Interviewer: The target is an anthranilate synthase component I family protein from Microbacteriaceae, possibly just one domain of it: MHYSHQAQLSEITGLPVLGESSVTFWTSNAPHIIAARDDAGWSLLESTGSLVGEFVSDNGGFTIVSDDGDAVERFDNWRSAVRHILRRGLRAA

The starting binder is a nanobody: EVQLVESGGGLVQAGGSLRLSCVASGISIKYAIMAWYRQPPGNERDWVATIFRDGTFTADSVKGRFTVSRDNAKNTLYLQMNSLEPEDTATYYCWDILKNIWGQGTLVTVSS

Co-folded model of the target and the binder:
Amino acid sequence: MHYSHQAQLSEITGLPVLGESSVTFWTSNAPHIIAARDDAGWSLLESTGSLVGEFVSDNGGFTIVSDDGDAVERFDNWRSAVRHILRRGLRAA
Amino acid sequence: EVQLVESGGGLVQAGGSLRLSCVASGISIKYAIMAWYRQPPGNERDWVATIFRDGTFTADSVKGRFTVSRDNAKNTLYLQMNSLEPEDTATYYCWDILKNIWGQGTLVTVSS
């Protein structure tokens, strides 16, 4: 019996572009979705549509933003931002 | 202006089927991340199914009985509900997740 391929974050080559497909990857058998919110911002969602976290590109890097829109922490690459969001989780908006 | 309008709800006997529609206006649903949620009487909204461009996710409680799909030409999201049970009685809502827009809901009542 074979499972369908469940892409890991490391296999995702780039961020989705606004108005195109989302990107799905799996953590511990749970799917997560990255979707473009605007030209420079992304949402990380659970399969239910629940928001796990958000980040934006700015000044050559990526910044995790809070529910209020405040900068939380900055990373050189988007995968690091996504991993950080997954470790900390998102407070309800 | 973006609007989502659900329809297709009604009274059905247990074991029956219904197809709900969610017609979108003001946006194209082709690439939208859309979900169906339901609110049983006196309870909070429960997740039913989510559709992405590349696929769908469905709650375990309705897996195998409910199927979410879309028709891009009609800009309409569907929920096909088969083998309905009284526990499926709820108001069903469609949701554009990223725009955070909900429809008004359509009532489904499943009698035993």

Where does it sit?

Designer: On a patch where the target's strands supply residues such as Trp26, Pro31, Ile33, Ala35, Arg37 and Leu45, alongside loops running from Gly19 to Ser22 and from Ser47 to Ser50. Numbering is sequential along each chain, with no antibody scheme. All structures and binding effects here are computed, not measured, and may be mistaken.

Interviewer: Each trial is compared with the parent, the best design so far. What happens with Phe57Trp in CDR2 together with Trp95Phe in CDR3?

Designer: Predicted affinity decreases sharply. In the parent, Phe57 rests against the target's Trp26, Pro31 and Ser47, while Trp95 covers its Gly49. The variant cannot be placed reliably. One ring grows and the other shrinks, so either mutation, or both, could spoil the fit.

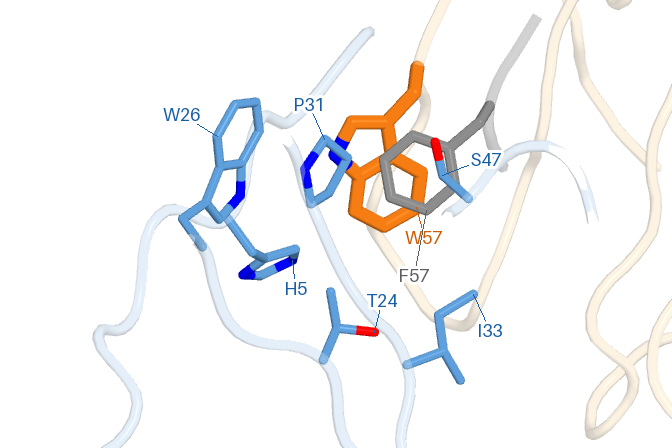
Phe57Trp near target Trp26, Pro31 and Ser47, with the old side chain gray, the new one orange and target residues blue. Dashes in these pictures mark polar contacts in a single prediction; some don't hold up in repeat predictions, and the text doesn't count them.

Interviewer: What about Phe57Pro alone?

Designer: Predicted affinity decreases, and the binder's position becomes uncertain. Proline cannot reach as far as the phenyl ring that spans the target's Trp26, Pro31 and Ser47, and it also constrains the backbone. Either effect might matter.

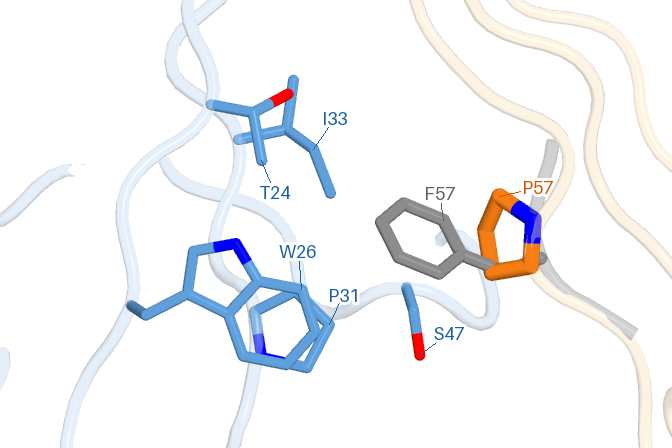
Phe57Pro laid onto the parent's pose, near target Trp26, Pro31 and Ser47.

Interviewer: And Ile97Leu, in CDR3?

Designer: There is a large decrease in predicted affinity. Ile97 lies against the target's Leu45 and Gly49, but with leucine no dependable arrangement emerges. The two side chains are equally large and similarly greasy, which suggests that shape matters: isoleucine branches right beside the backbone, leucine one carbon further out.

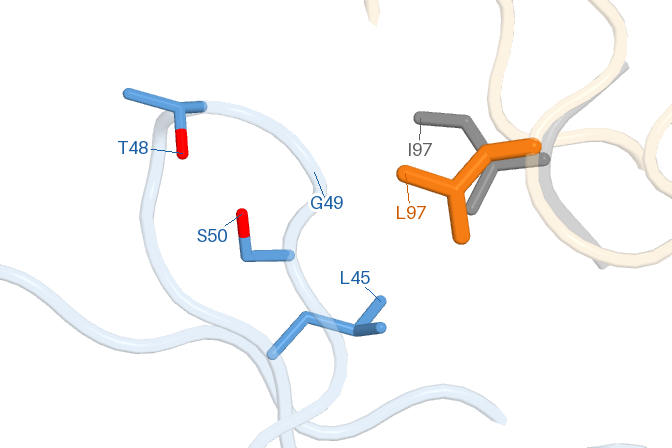
Ile97Leu beside target Leu45, Thr48, Gly49 and Ser50.

Interviewer: What does Thr50Leu do in CDR2?

Designer: It decreases predicted affinity steeply. The parent's Thr50 hydrogen bonds to the backbone of the target's Ser47. Leucine is bulkier and has no hydroxyl to offer a polar backbone, which may be why the modelled complex is left unsettled.

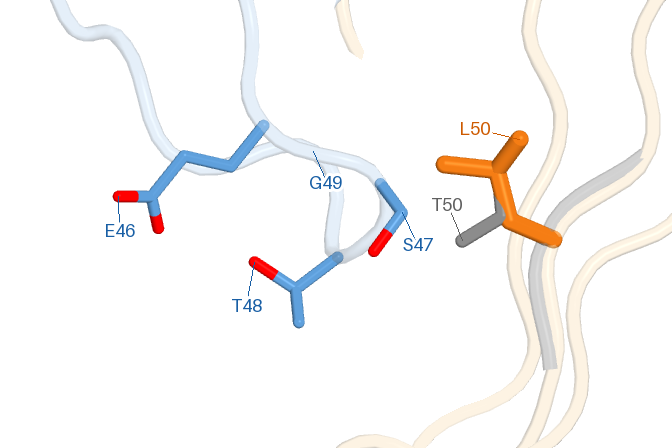
Thr50Leu laid onto the parent's pose, beside target Ser47, Thr48 and Gly49.

Interviewer: How does Leu98Arg, in CDR3, compare?

Designer: Predicted affinity decreases greatly. Leu98 touches the target's Ala35, and its backbone hydrogen bonds to the target's Arg37. The variant has no trustworthy placement, but a positive charge could be unwelcome on a nonpolar spot next to another arginine.

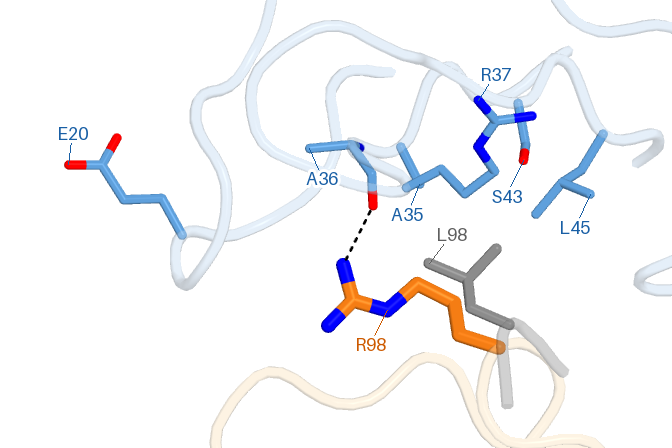
Leu98Arg near target Ala35, Arg37, Ser43 and Leu45.

Interviewer: And Thr50Pro?

Designer: Predicted affinity again decreases by a wide margin, with no clear way for the chains to meet. Like leucine, proline lacks threonine's hydroxyl, so both results fit a need for the hydrogen bond to the target's Ser47 backbone. Proline may also distort the binder's strand.

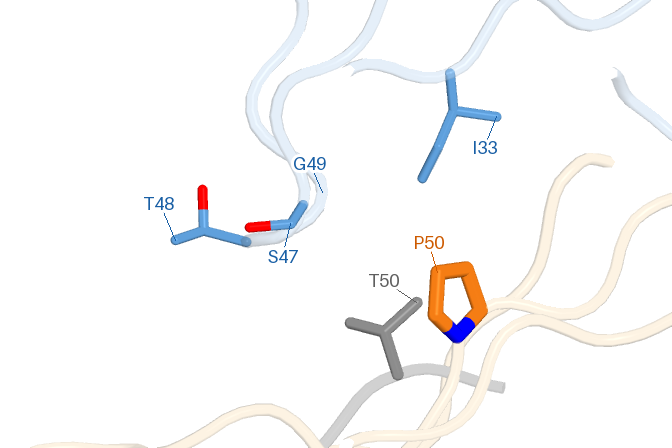
Thr50Pro near target Ile33, Ser47, Thr48 and Gly49.

Interviewer: What comes of Leu98Ser?

Designer: A large decrease in predicted affinity, and an unresolved binding geometry. Serine could in principle keep the backbone hydrogen bond to the target's Arg37, but it has little to lay over Ala35. Taken with the arginine result, this suggests the position needs a nonpolar side chain.

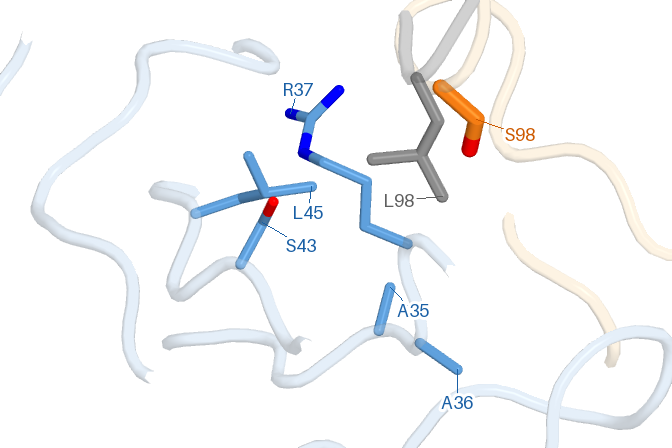
Leu98Ser laid onto the parent's pose, near target Ala35, Arg37 and Leu45.

Interviewer: What about Arg53Ser, in CDR2?

Designer: Predicted affinity increases. Arg53 only leans on the target's Ser21. Serine keeps that contact and adds hydrogen bonds to both the backbone and the side chain of the target's Ser22. A short hydroxyl side chain seems to suit this polar loop better than a long, flexible, charged one. This design becomes the parent.

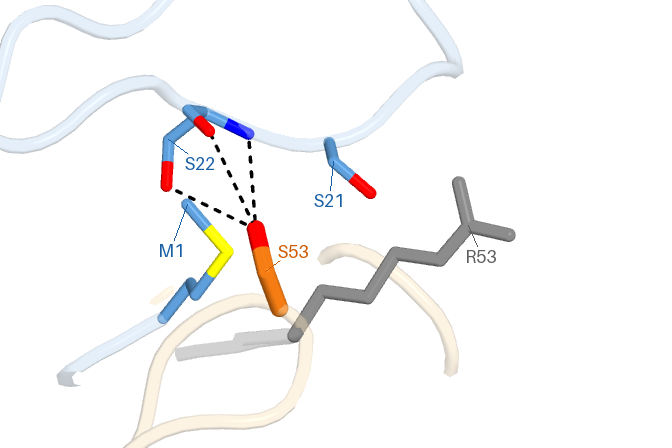
Arg53Ser beside target Met1, Ser21 and Ser22.

Interviewer: From there, what does Gly55Asn do in the same loop?

Designer: It decreases predicted affinity. Gly55 has no lasting contact with the target, and asparagine merely grazes its Thr24. Meanwhile the binder's Ser53 loses its packing against Ser21 and its bond to the Ser22 backbone, and Phe57 loses a contact it has in this parent with the target's Ile33. Glycine may allow a turn that positions those neighbours.

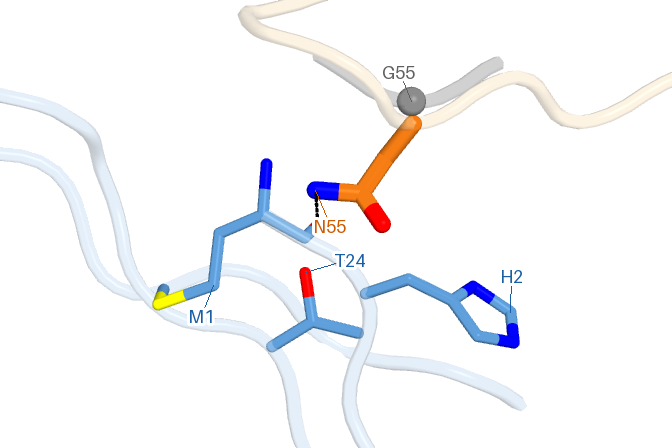
Gly55Asn near target Met1, His2 and Thr24.

Interviewer: And Ile97His?

Designer: Predicted affinity decreases heavily. Histidine still meets the target's Leu45 and trades packing against Gly49 for a hydrogen bond to its backbone. Elsewhere, the binder's Thr50 gains packing and a backbone hydrogen bond at the target's Thr48, but its Tyr37 loses the bond to that same backbone. The binder's Trp47 also leaves the target's Ser47, and Phe57 leaves the target's Ile33. The new bonds appear to come at the cost of the wider fit.

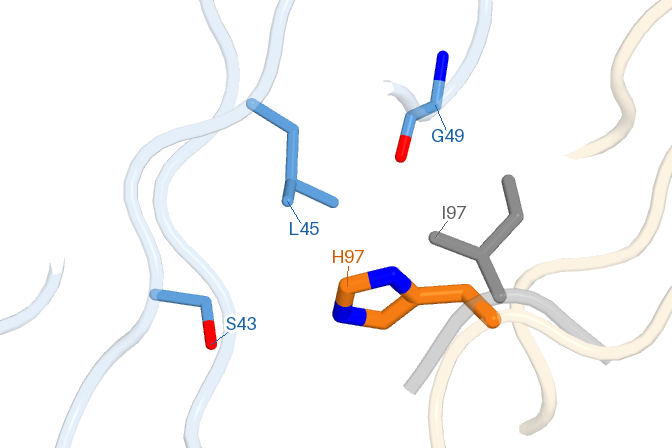
Ile97His beside target Ser43, Leu45 and Gly49.

Interviewer: How about Ile97Arg?

Designer: Predicted affinity decreases, though less than with histidine. Arginine likewise lies against the target's Leu45 and bonds to the Gly49 backbone, and the binder's Thr50 makes the same gains at Thr48. Phe52 picks up the target's Ser47, but Trp47 loses it, and Leu98 comes off the target's Ala35. Once more, a polar side chain here seems to shift the interface unprofitably.

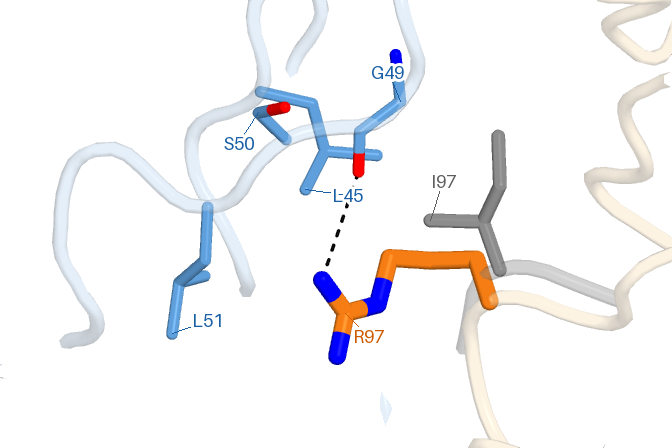
Ile97Arg near target Leu45, Gly49, Ser50 and Leu51.

Interviewer: What happens with Ser53Gly?

Designer: The result is a decrease in predicted affinity. Serine's packing against the target's Ser21 and its hydrogen bonds to Ser22 disappear, and glycine makes no persistent contact in their place. The binder's Ile97 also loses the target's Leu45. So serine's advantage over arginine probably comes from its hydroxyl, beyond simply being small.

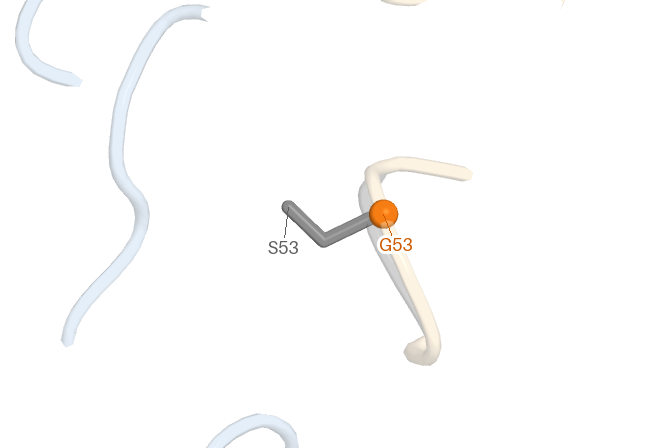
Ser53Gly with the old binder laid onto the new pose, and no target residue close enough to draw.

Interviewer: What about Phe52Thr in CDR2, combined with Ile97Val?

Designer: Predicted affinity increases, and both mutations carry forward. The parent's Phe52 contacts the target's Thr24 and Ile33, whereas threonine keeps only Ile33. Val97 stays against the target's Gly49 but no longer reaches Leu45. Both positions give up contact, so the contacts don't explain the gain, and neither mutation can be credited alone. Valine does keep the branching beside the backbone that leucine, histidine and arginine lack.

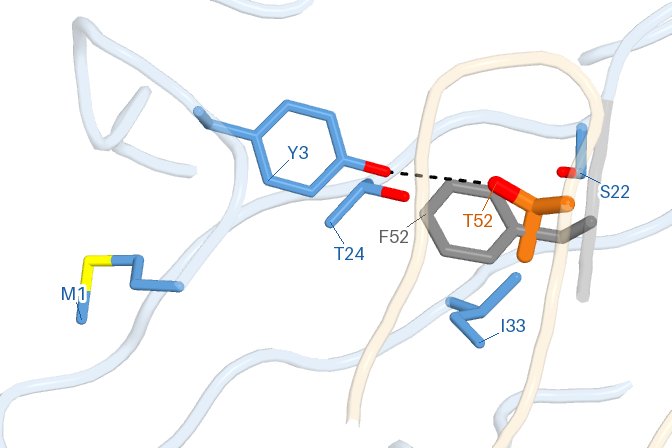
Phe52Thr near target Ser22, Thr24 and Ile33.

Interviewer: On that parent, what do Ser53Arg and Phe57Val do together?

Designer: They decrease predicted affinity dramatically. Arg53 still touches the target's Ser21 but lacks the hydrogen bonds that serine now makes to Ser21 and the Ser22 backbone. Phe57 spans the target's Tyr3, Trp26, Pro31, Ile33 and Ser47, while valine reaches only Pro31 and Ser47. The binder's Thr52 loses the target's Ile33 as well. Both mutations plausibly contribute, though this trial cannot separate them.

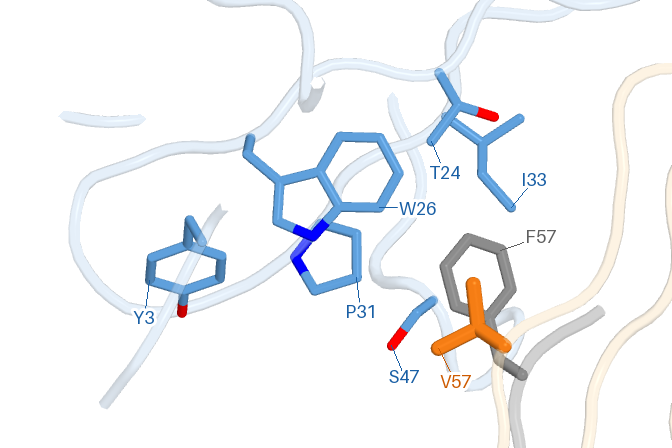
Phe57Val near target Tyr3, Trp26, Pro31, Ile33 and Ser47.

Interviewer: And Leu98Met?

Designer: Here predicted affinity increases. In this parent, Leu98 contacts only the target's Ala35, while methionine lies across Ala35, Arg37 and Ser43. Its flexible, unbranched chain probably reaches further along the strands while staying nonpolar, unlike arginine or serine. Met98 is kept in the new parent.

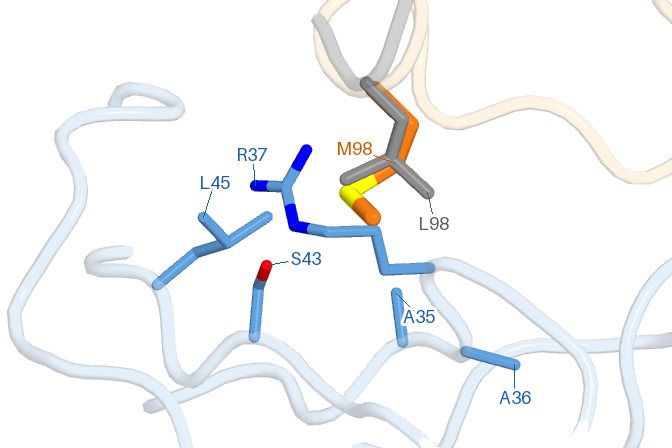
Leu98Met beside target Ala35, Arg37 and Ser43.

Interviewer: What does Thr58Tyr do in CDR2?

Designer: Predicted affinity is essentially unchanged. Neither threonine nor tyrosine holds a contact with the target, so the extra ring appears to have little to do. The neighbouring Phe57 loses the target's Ile33, without a clear cost. The parent keeps Thr58.

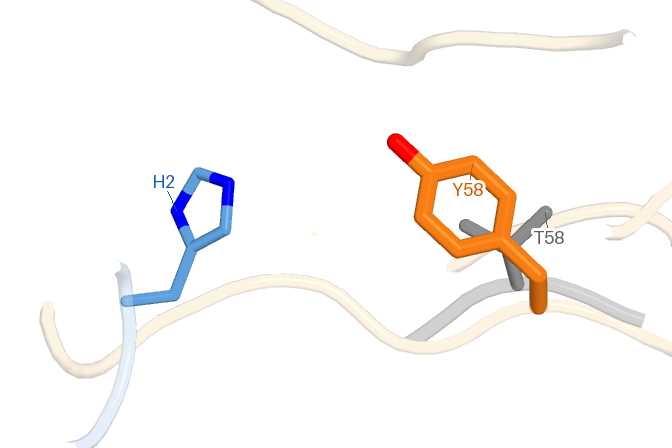
Thr58Tyr near target His2.

Interviewer: Which design is best overall?

Designer: The one carrying Phe52Thr, Arg53Ser, Ile97Val and Leu98Met. Its predicted affinity is far higher than the starting nanobody's, and its interface is modelled with confidence. Its sequence is: EVQLVESGGGLVQAGGSLRLSCVASGISIKYAIMAWYRQPPGNERDWVATITSDGTFTADSVKGRFTVSRDNAKNTLYLQMNSLEPEDTATYYCWDVMKNIWGQGTLVTVSS

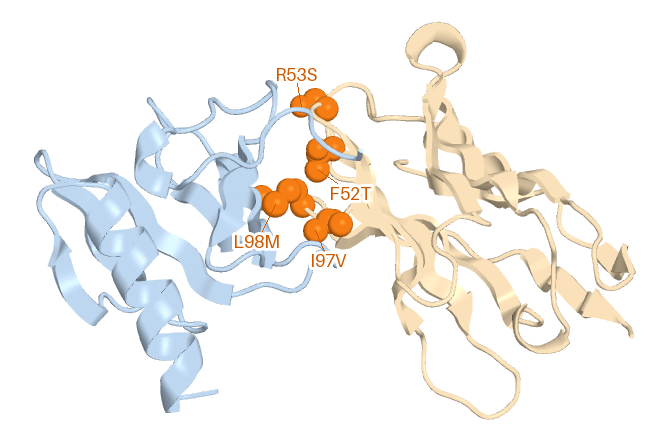
The whole final complex, with the target pale blue, the binder pale orange and the side chains that differ from the start as orange spheres.

Interviewer: So what does this target want from a binder?

Designer: The predictions favor hydroxyls facing its loops and well-fitted nonpolar groups over its strands. On the binder, that means Thr50 bonding to the target's Ser47 backbone, Ser53 bonding to the loop at Ser21, and Phe57 spread across the target's Trp26, Pro31, Ile33 and Ser47. They favor methionine at 98, over the target's Ala35, Arg37 and Ser43, and a compact side chain branched near the backbone at 97, against Gly49. Val97 and Thr52 are supported only as a pair.

The binder's Tyr37, Trp47 and Trp95 also hold the target's loop from Ser47 to Gly49, while its Tyr31 and Ile33 meet the loop from Glu20 to Ser22, though none of these is tested alone.

As for what to avoid in the binder, the predictions argue against removing the hydroxyl at 50 or 53, shrinking Phe57, replacing Gly55 with asparagine, putting leucine, histidine or arginine at 97, and putting arginine or serine at 98. An added hydrogen bond is not enough if the rest of the interface shifts to accommodate it.